# A minibinder against a MerR family regulator from Ligilactobacillus equi

The target was a MerR family transcriptional regulator from Ligilactobacillus equi, possibly a single domain of the full protein.

Target sequence: MESMSKGDFILEKNPTFSIVENLNISIGDISDLTKVSPRQLRYWEEKGYIHPQKCSHESKQRKYSLYTLIKVFHVKQFLDEGFTLKVAVQKAEEKKQKRMAIGSFFKERAEVEVITLADQSYQIDFGLSDDGEYQVLGIVNQTGVSLKVLPRQEN

The site was mostly helical, with hydrophobic side chains bordered by acidic and basic ones. The 87-residue starting binder met it with two helices and a loop.

Starting design: GRSREDEERERRRKERRRAEEREALRKLAKLVLRRMKQNGLNVNNPEDQEIFEQVFLLVAFIMGDDDPELFEEYMEIAKRILEEFRR

Modelled complex:
């Protein structure tokens, strides 16, 4: 049975998210990366702490998302710190949700532009304030990070 | 306060955790590159290289703490693995 077509990673409007969703991470990959045994991973799945990704009908093996891999990684770290499994899972999920919330904010409100050439600066356009009165910009360069709040340009 | 022994033990634990993160990121970058290749992408193509970089930006953001220097370190690891993969 053939794998997914070559175009699955290229044809999406946002190819980065398409690749992330289609990494086809196996339980063996998770085990190798996180040092959690496949037996432990199956137990965590039985307990509802992790979930397989819905994959194409061509694959009979369970596959997992990148987000699940990272969750397992953090659960392992919290277990190594001495937390119980239930608490480690709760902490890993909270960490993931915080990062995803921040990521969603940037996805919705920020575009990164390279303000080159001499200093490798980046401009992040956060858009308008909620009242529509101000443009909010982030500047990242070698000297640091700054915010600029400018009156909205009517042109 | 805290003894010097407690402070040193906490420092060693933090450094070991960061070393584990770096090794996991190395392995993850290799996995991503293998999956991209298996799906017909060629990271010698600048467009496909940019896709890899964007995927790893997301990975580094999710895995990193709130430390910008760690984020930059993680992106450097990904870039080095990309160069090794091209050879």
């Amino acid at each position: 049975m053939e794998s997914m077509s070559k175009g699955d990673f290229i044809l999406e409007k946002n190819p980065t998210f398409s690749i992330v969703e289609n990494l086809n991470i196996s339980i063996g990959d998770i085990s190798d990366l996180t040092k959690v045994s496949p037996r432990q991973l199956r137990y965590w799945e039985e307990k509802g702490y992790i979930h397989p990704q819905k994959c194409s009908h061509e694959s009979k093996q369970r596959k997992y998302s990148l987000y699940t891999l990272i969750k397992v990684f953090h659960v392992k770290q919290f277990l190594d710190e001495g937390f119980t499994l239930k608490v480690a899972v709760q902490k890993a999920e909270e960490k993931k949700q915080k990062r995803m919330a921040i990521g969603s904010f940037f996805k919705e409100r920020a575009e990164v532009e390279v303000i080159t050439l001499a200093d490798q600066s980046y401009q992040i356009d956060f858009g308008l304030s909620d009242d529509g009165e101000y443009q909010v910009l982030g500047i990242v360069n070698q000297t640091g990070v700054s915010l600029k709040v400018l009156p909205r340009q009517e042109n | 306060g805290r003894s010097r022994e407690d402070e040193e033990r906490e420092r060693r634990r933090k450094e070991r955790r960061r070393a584990e993160e770096r090794e996991a990121l190395r392995k993850l970058a290799k996995l991503v590159l293998r999956r991209m290749k298996q799906n017909g992408l060629n990271v010698n193509n600048p467009e496909d290289q940019e896709i890899f970089e964007q995927v790893f930006l997301l990975v580094a953001f999710i895995m990193g703490d709130d430390d910008p220097e760690l984020f930059e370190e993680y992106m450097e690891i990904a870039k080095r693995i990309l160069e090794e993969f091209r050879r």

All structures and rankings here were computed, and none was confirmed by experiment. Each mutant was built on the current lead, the best design up to that point, and compared with it.

## The binder's first helix

The first mutant had histidine in place of Lys27, which had formed a salt bridge with the target's Asp32 and lain against Leu33, near the like-charged Lys35. It ranked lower. Histidine kept the Leu33 contact and hydrogen-bonded to the target's Asp29, while the binder's Val59 lost touch with the target's Leu66. The shorter, stiffer side chain may have suited this helical position less well.

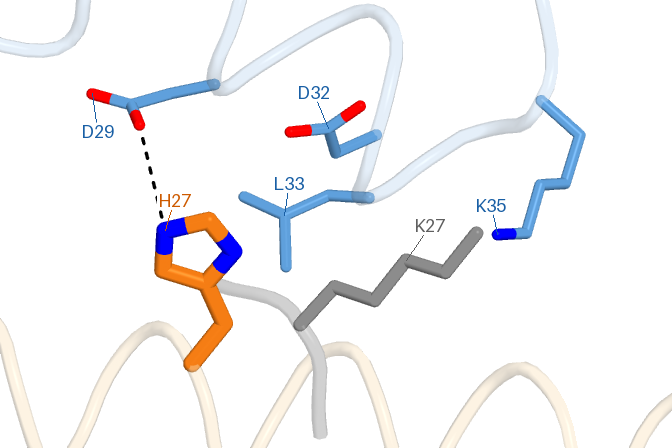
Histidine in place of Lys27 near Asp29, Asp32, Leu33 and Lys35, with the old side chain gray, the new one orange and target residues blue. These views use one predicted model apiece and draw its polar contacts as dashes; the description keeps to bonds found in a majority of the models.

Aspartate in place of Glu21 shortened a side chain that had rested on the target's Phe73. The ranking was essentially unchanged. Aspartate still reached the ring and added a hydrogen bond to the target's Gln77, with no evident benefit.

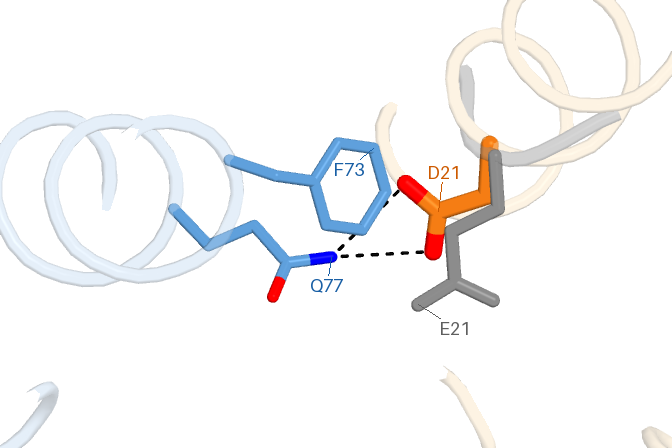
Aspartate in place of Glu21, with the target's Phe73 and Gln77.

Lysine in place of Glu21 reversed the charge beside the same ring. This mutant also ranked about level. Lysine made no lasting target contact, suggesting that position 21 contributed little.

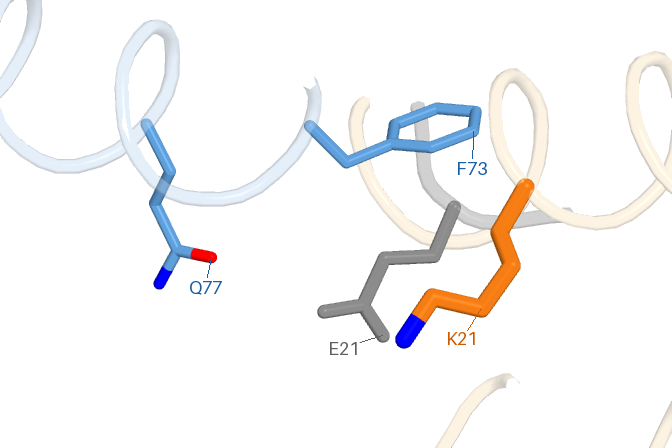
Lysine in place of Glu21, with the target's Phe73 and Gln77.

Glutamate in place of Lys27 put an acid where the salt bridge to the target's Asp32 had been. The ranking held steady. Only the contact with the target's Leu33 remained, so the bridge was apparently dispensable, or its loss was offset by removing a positive charge near the target's Lys35.

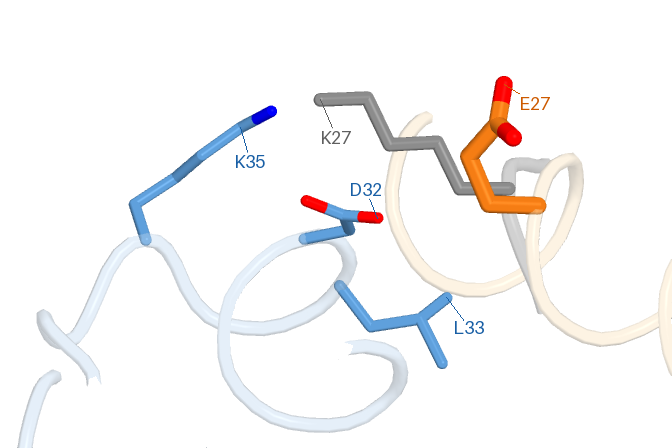
Glutamate in place of Lys27, with the target's Asp32, Leu33 and Lys35.

Next came histidine in place of Leu28, which had nestled among the target's Leu33, Leu66 and Leu69. The mutant ranked far lower, and the binder could not be placed reliably. A polar ring was probably a poor partner for this leucine cluster.

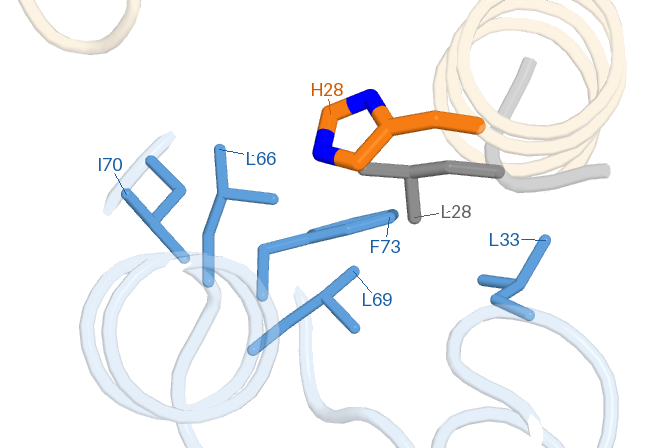
Histidine in place of Leu28, with the target's Leu33, Leu66, Leu69, Ile70 and Phe73.

## The binder's second helix

Isoleucine in place of Val59 enlarged a residue that had touched the target's Leu66. It ranked much the same. Isoleucine only grazed Leu66, so the extra carbon seemed to add no useful packing.

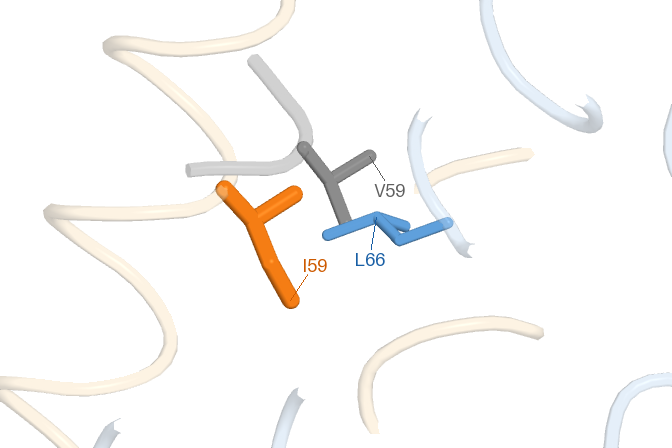
Isoleucine in place of Val59, with the target's Leu66.

Another mutant carried tyrosine in place of Leu58, which had leaned on the target's Val20. It ranked higher and became the current lead. Tyrosine kept Val20, reached the target's Phe17 and hydrogen-bonded to its Tyr67, while the binder's Ile62 gained contact with the target's Met100. The larger ring probably covered more hydrophobic surface. The hydrogen bond and Phe17 contact did not persist in later models, making them less certain explanations.

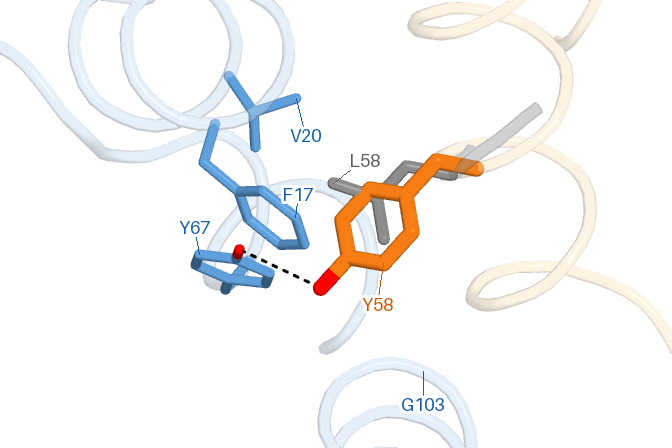
Tyrosine in place of Leu58, with the target's Phe17, Val20, Tyr67 and Gly103.

## The middle of the first helix

With Tyr58 retained, valine in place of Lys27 replaced a residue that had touched the target's Leu33 and held Asp32 by a salt bridge and a backbone hydrogen bond. This mutant ranked much lower. Valine kept only Leu33, and the binder's Leu31, Arg34 and Ile51 lost contacts. Since glutamate had given up the bridge harmlessly, a likelier cause was that valine, short and branched near the backbone, favors helices less than lysine or glutamate does.

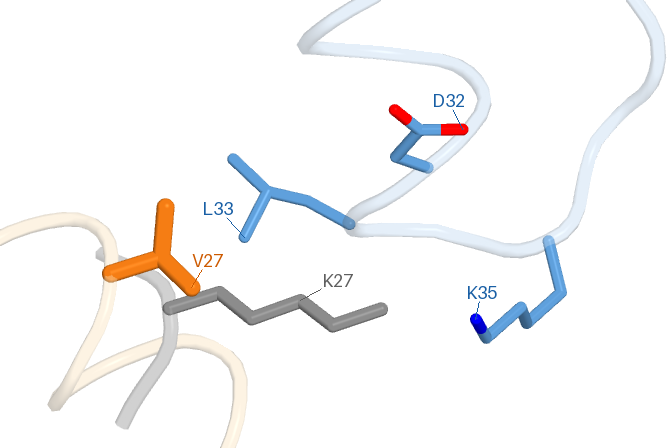
Valine in place of Lys27, with the target's Asp32, Leu33 and Lys35.

Lysine in place of Ala24 lengthened a small side chain that had touched the target's Phe73. The result ranked lower. Lysine still met Phe73, but the binder shifted, losing both that ring's contact with its Glu21 and the salt bridge from its Arg17 to the target's Glu81. A charged group was probably hard to accommodate on this nonpolar surface.

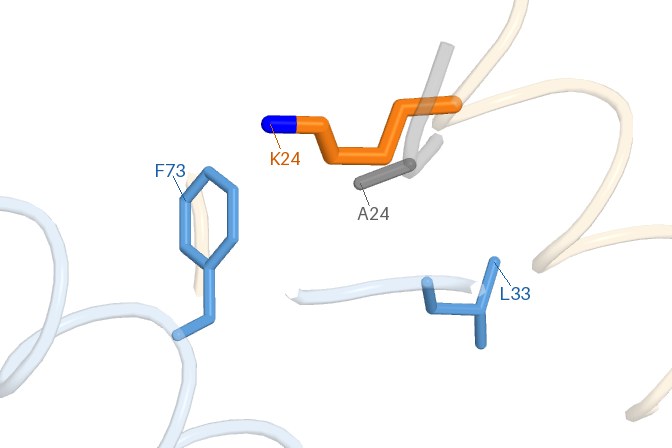
Lysine in place of Ala24, with the target's Leu33 and Phe73.

Phenylalanine in place of Ala24 offered the target's Phe73 an aromatic neighbor. It ranked higher, and the current lead now carried both Phe24 and Tyr58. The ring contacted the target's Leu33, Leu69, Ile70 and Phe73, apparently filling hydrophobic space that alanine had left empty. The gain came despite the loss of peripheral salt bridges from the binder's Arg34 and Asp65.

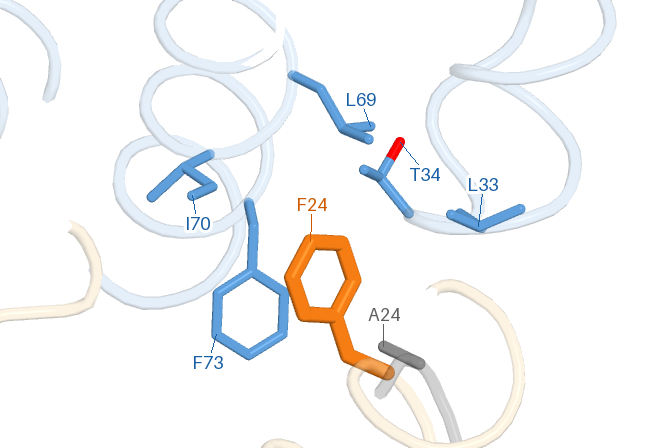
Phenylalanine in place of Ala24, with the target's Leu33, Thr34, Leu69, Ile70 and Phe73.

Arginine in place of Leu28 brought a charge to a position that had packed against the target's Leu33 and Leu66. The mutant ranked far lower. Arginine merely brushed the target's Leu33 and Leu69, and the binder's Val55 parted from the target's Val20. As with histidine, the leucine cluster seemed to disfavor a polar side chain.

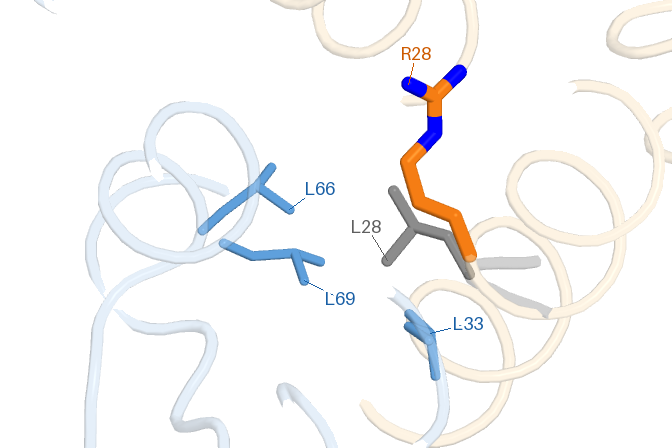
Arginine in place of Leu28, with the target's Leu33, Leu66 and Leu69.

## The loop and the ends of the first helix

Glutamate in place of Asp65 extended a loop residue that, in the current lead, had scarcely reached the target's Arg99. The ranking did not move appreciably. Glutamate found no stable partner, consistent with a marginal role for this position.

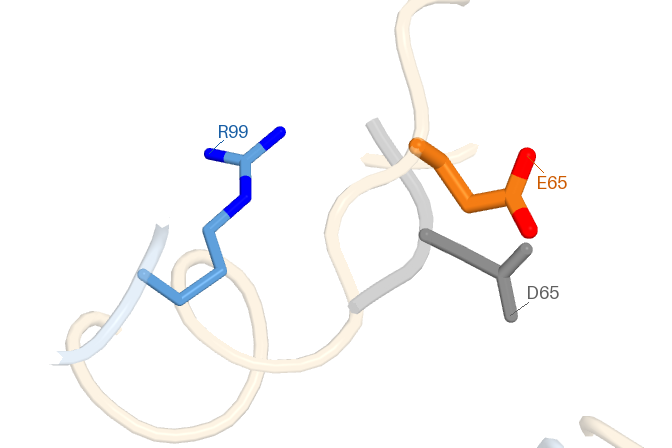
Glutamate in place of Asp65, with the target's Arg99.

Lysine in place of Arg35 altered a residue that had formed a salt bridge with the target's Asp29, touched Leu23 and hydrogen-bonded to its backbone. The two designs ranked alike. Lysine preserved the bridge and the packing and bonded to the backbone of the target's Asn24 instead, so either base appeared to serve.

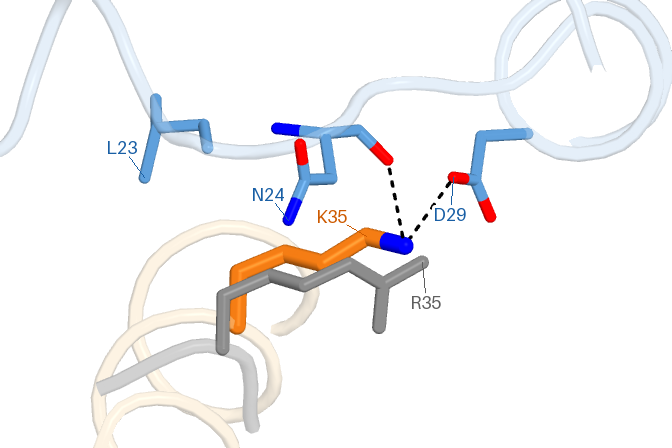
Lysine in place of Arg35, with the target's Leu23, Asn24 and Asp29.

Arginine in place of Glu5 reversed a charge that had made no regular contact with the target. This mutant ranked on a par with the current lead. Arginine also stayed clear of the target, which probably explained the indifference.

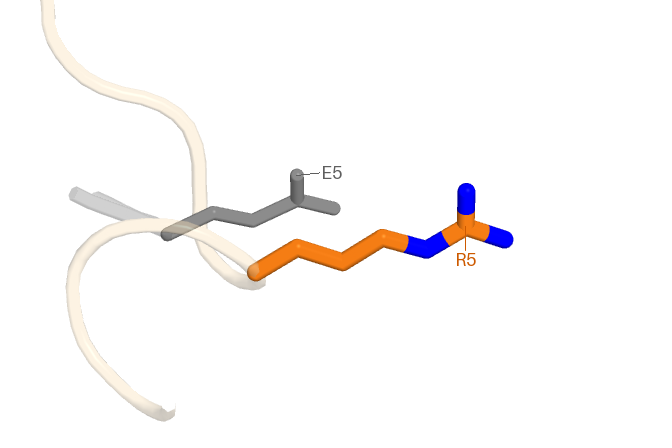
Arginine in place of Glu5, with no target residue close enough to be drawn.

## Positions facing Phe73, Val20 and Asn22 of the target

Glutamine in place of Phe24 substituted an amide for the ring that had contacted the target's Leu33, Leu69, Ile70 and Phe73. It ranked far lower. Of those partners only Phe73 remained, supporting the inference that this position benefited from hydrophobic bulk.

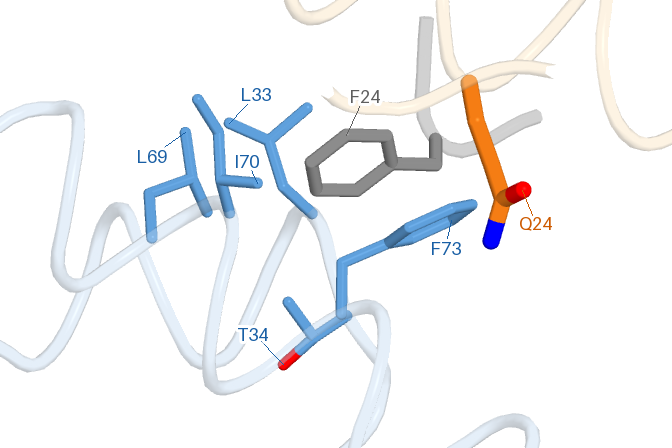
Glutamine in place of Phe24, with the target's Leu33, Thr34, Leu69, Ile70 and Phe73.

Isoleucine in place of Val55 added a carbon to a residue that had sat against the target's Ile19 and Val20. No clear change in rank followed. Isoleucine kept Val20 and traded Ile19 for the target's Thr16, seemingly an even exchange.

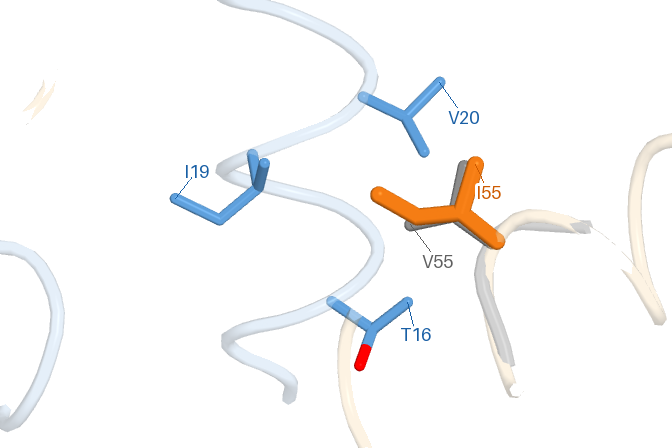
Isoleucine in place of Val55, with the target's Thr16, Ile19 and Val20 and the old binder laid onto the new pose.

Leucine in place of Asn39 made a nonpolar position of one that had only skimmed the target's Asn22. It ranked about the same. Leucine made faint contact with the target's Ile19 and Asn22, probably too little to matter.

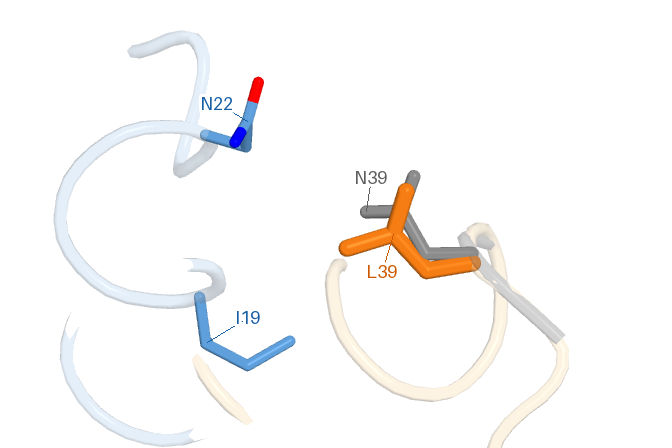
Leucine in place of Asn39, with the target's Ile19 and Asn22 and the old binder laid onto the new pose.

## The whole interface

The best design carried two mutations, tyrosine in place of Leu58 and phenylalanine in place of Ala24. It ranked far higher than the starting design, and its interface was predicted with confidence.

Final design: GRSREDEERERRRKERRRAEEREFLRKLAKLVLRRMKQNGLNVNNPEDQEIFEQVFLYVAFIMGDDDPELFEEYMEIAKRILEEFRR

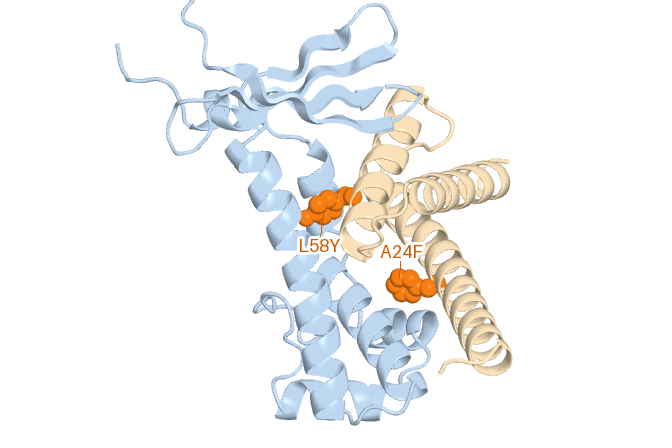
The final complex, with the target pale blue, the binder pale orange and side chains that differ from the start as orange spheres.

## What the target wants from a binder

The predictions favored filling the hydrophobic surface around the target's Leu33, Leu66, Leu69, Ile70 and Phe73, with an aromatic ring at binder position 24 and leucine at 28. Polar or charged replacements at either position were the mutations to avoid. On the second helix, they favored tyrosine at 58, which finally lay against the target's Val20 and Leu66, and accepted valine or isoleucine at 55 and 59. The binder's Phe61, Ile62 and Met63 also packed against the target but were never varied.

At the rim, the predictions favored a long, flexible, helix-forming side chain of either charge at binder position 27, over histidine and especially valine. Arginine or lysine at 35 paired with the target's Asp29, and the mutations tried at binder positions 5, 21, 39 and 65 made little difference. Overall, the modelled gains came from well-placed aromatic rings, while individual salt bridges could be lost with no evident cost.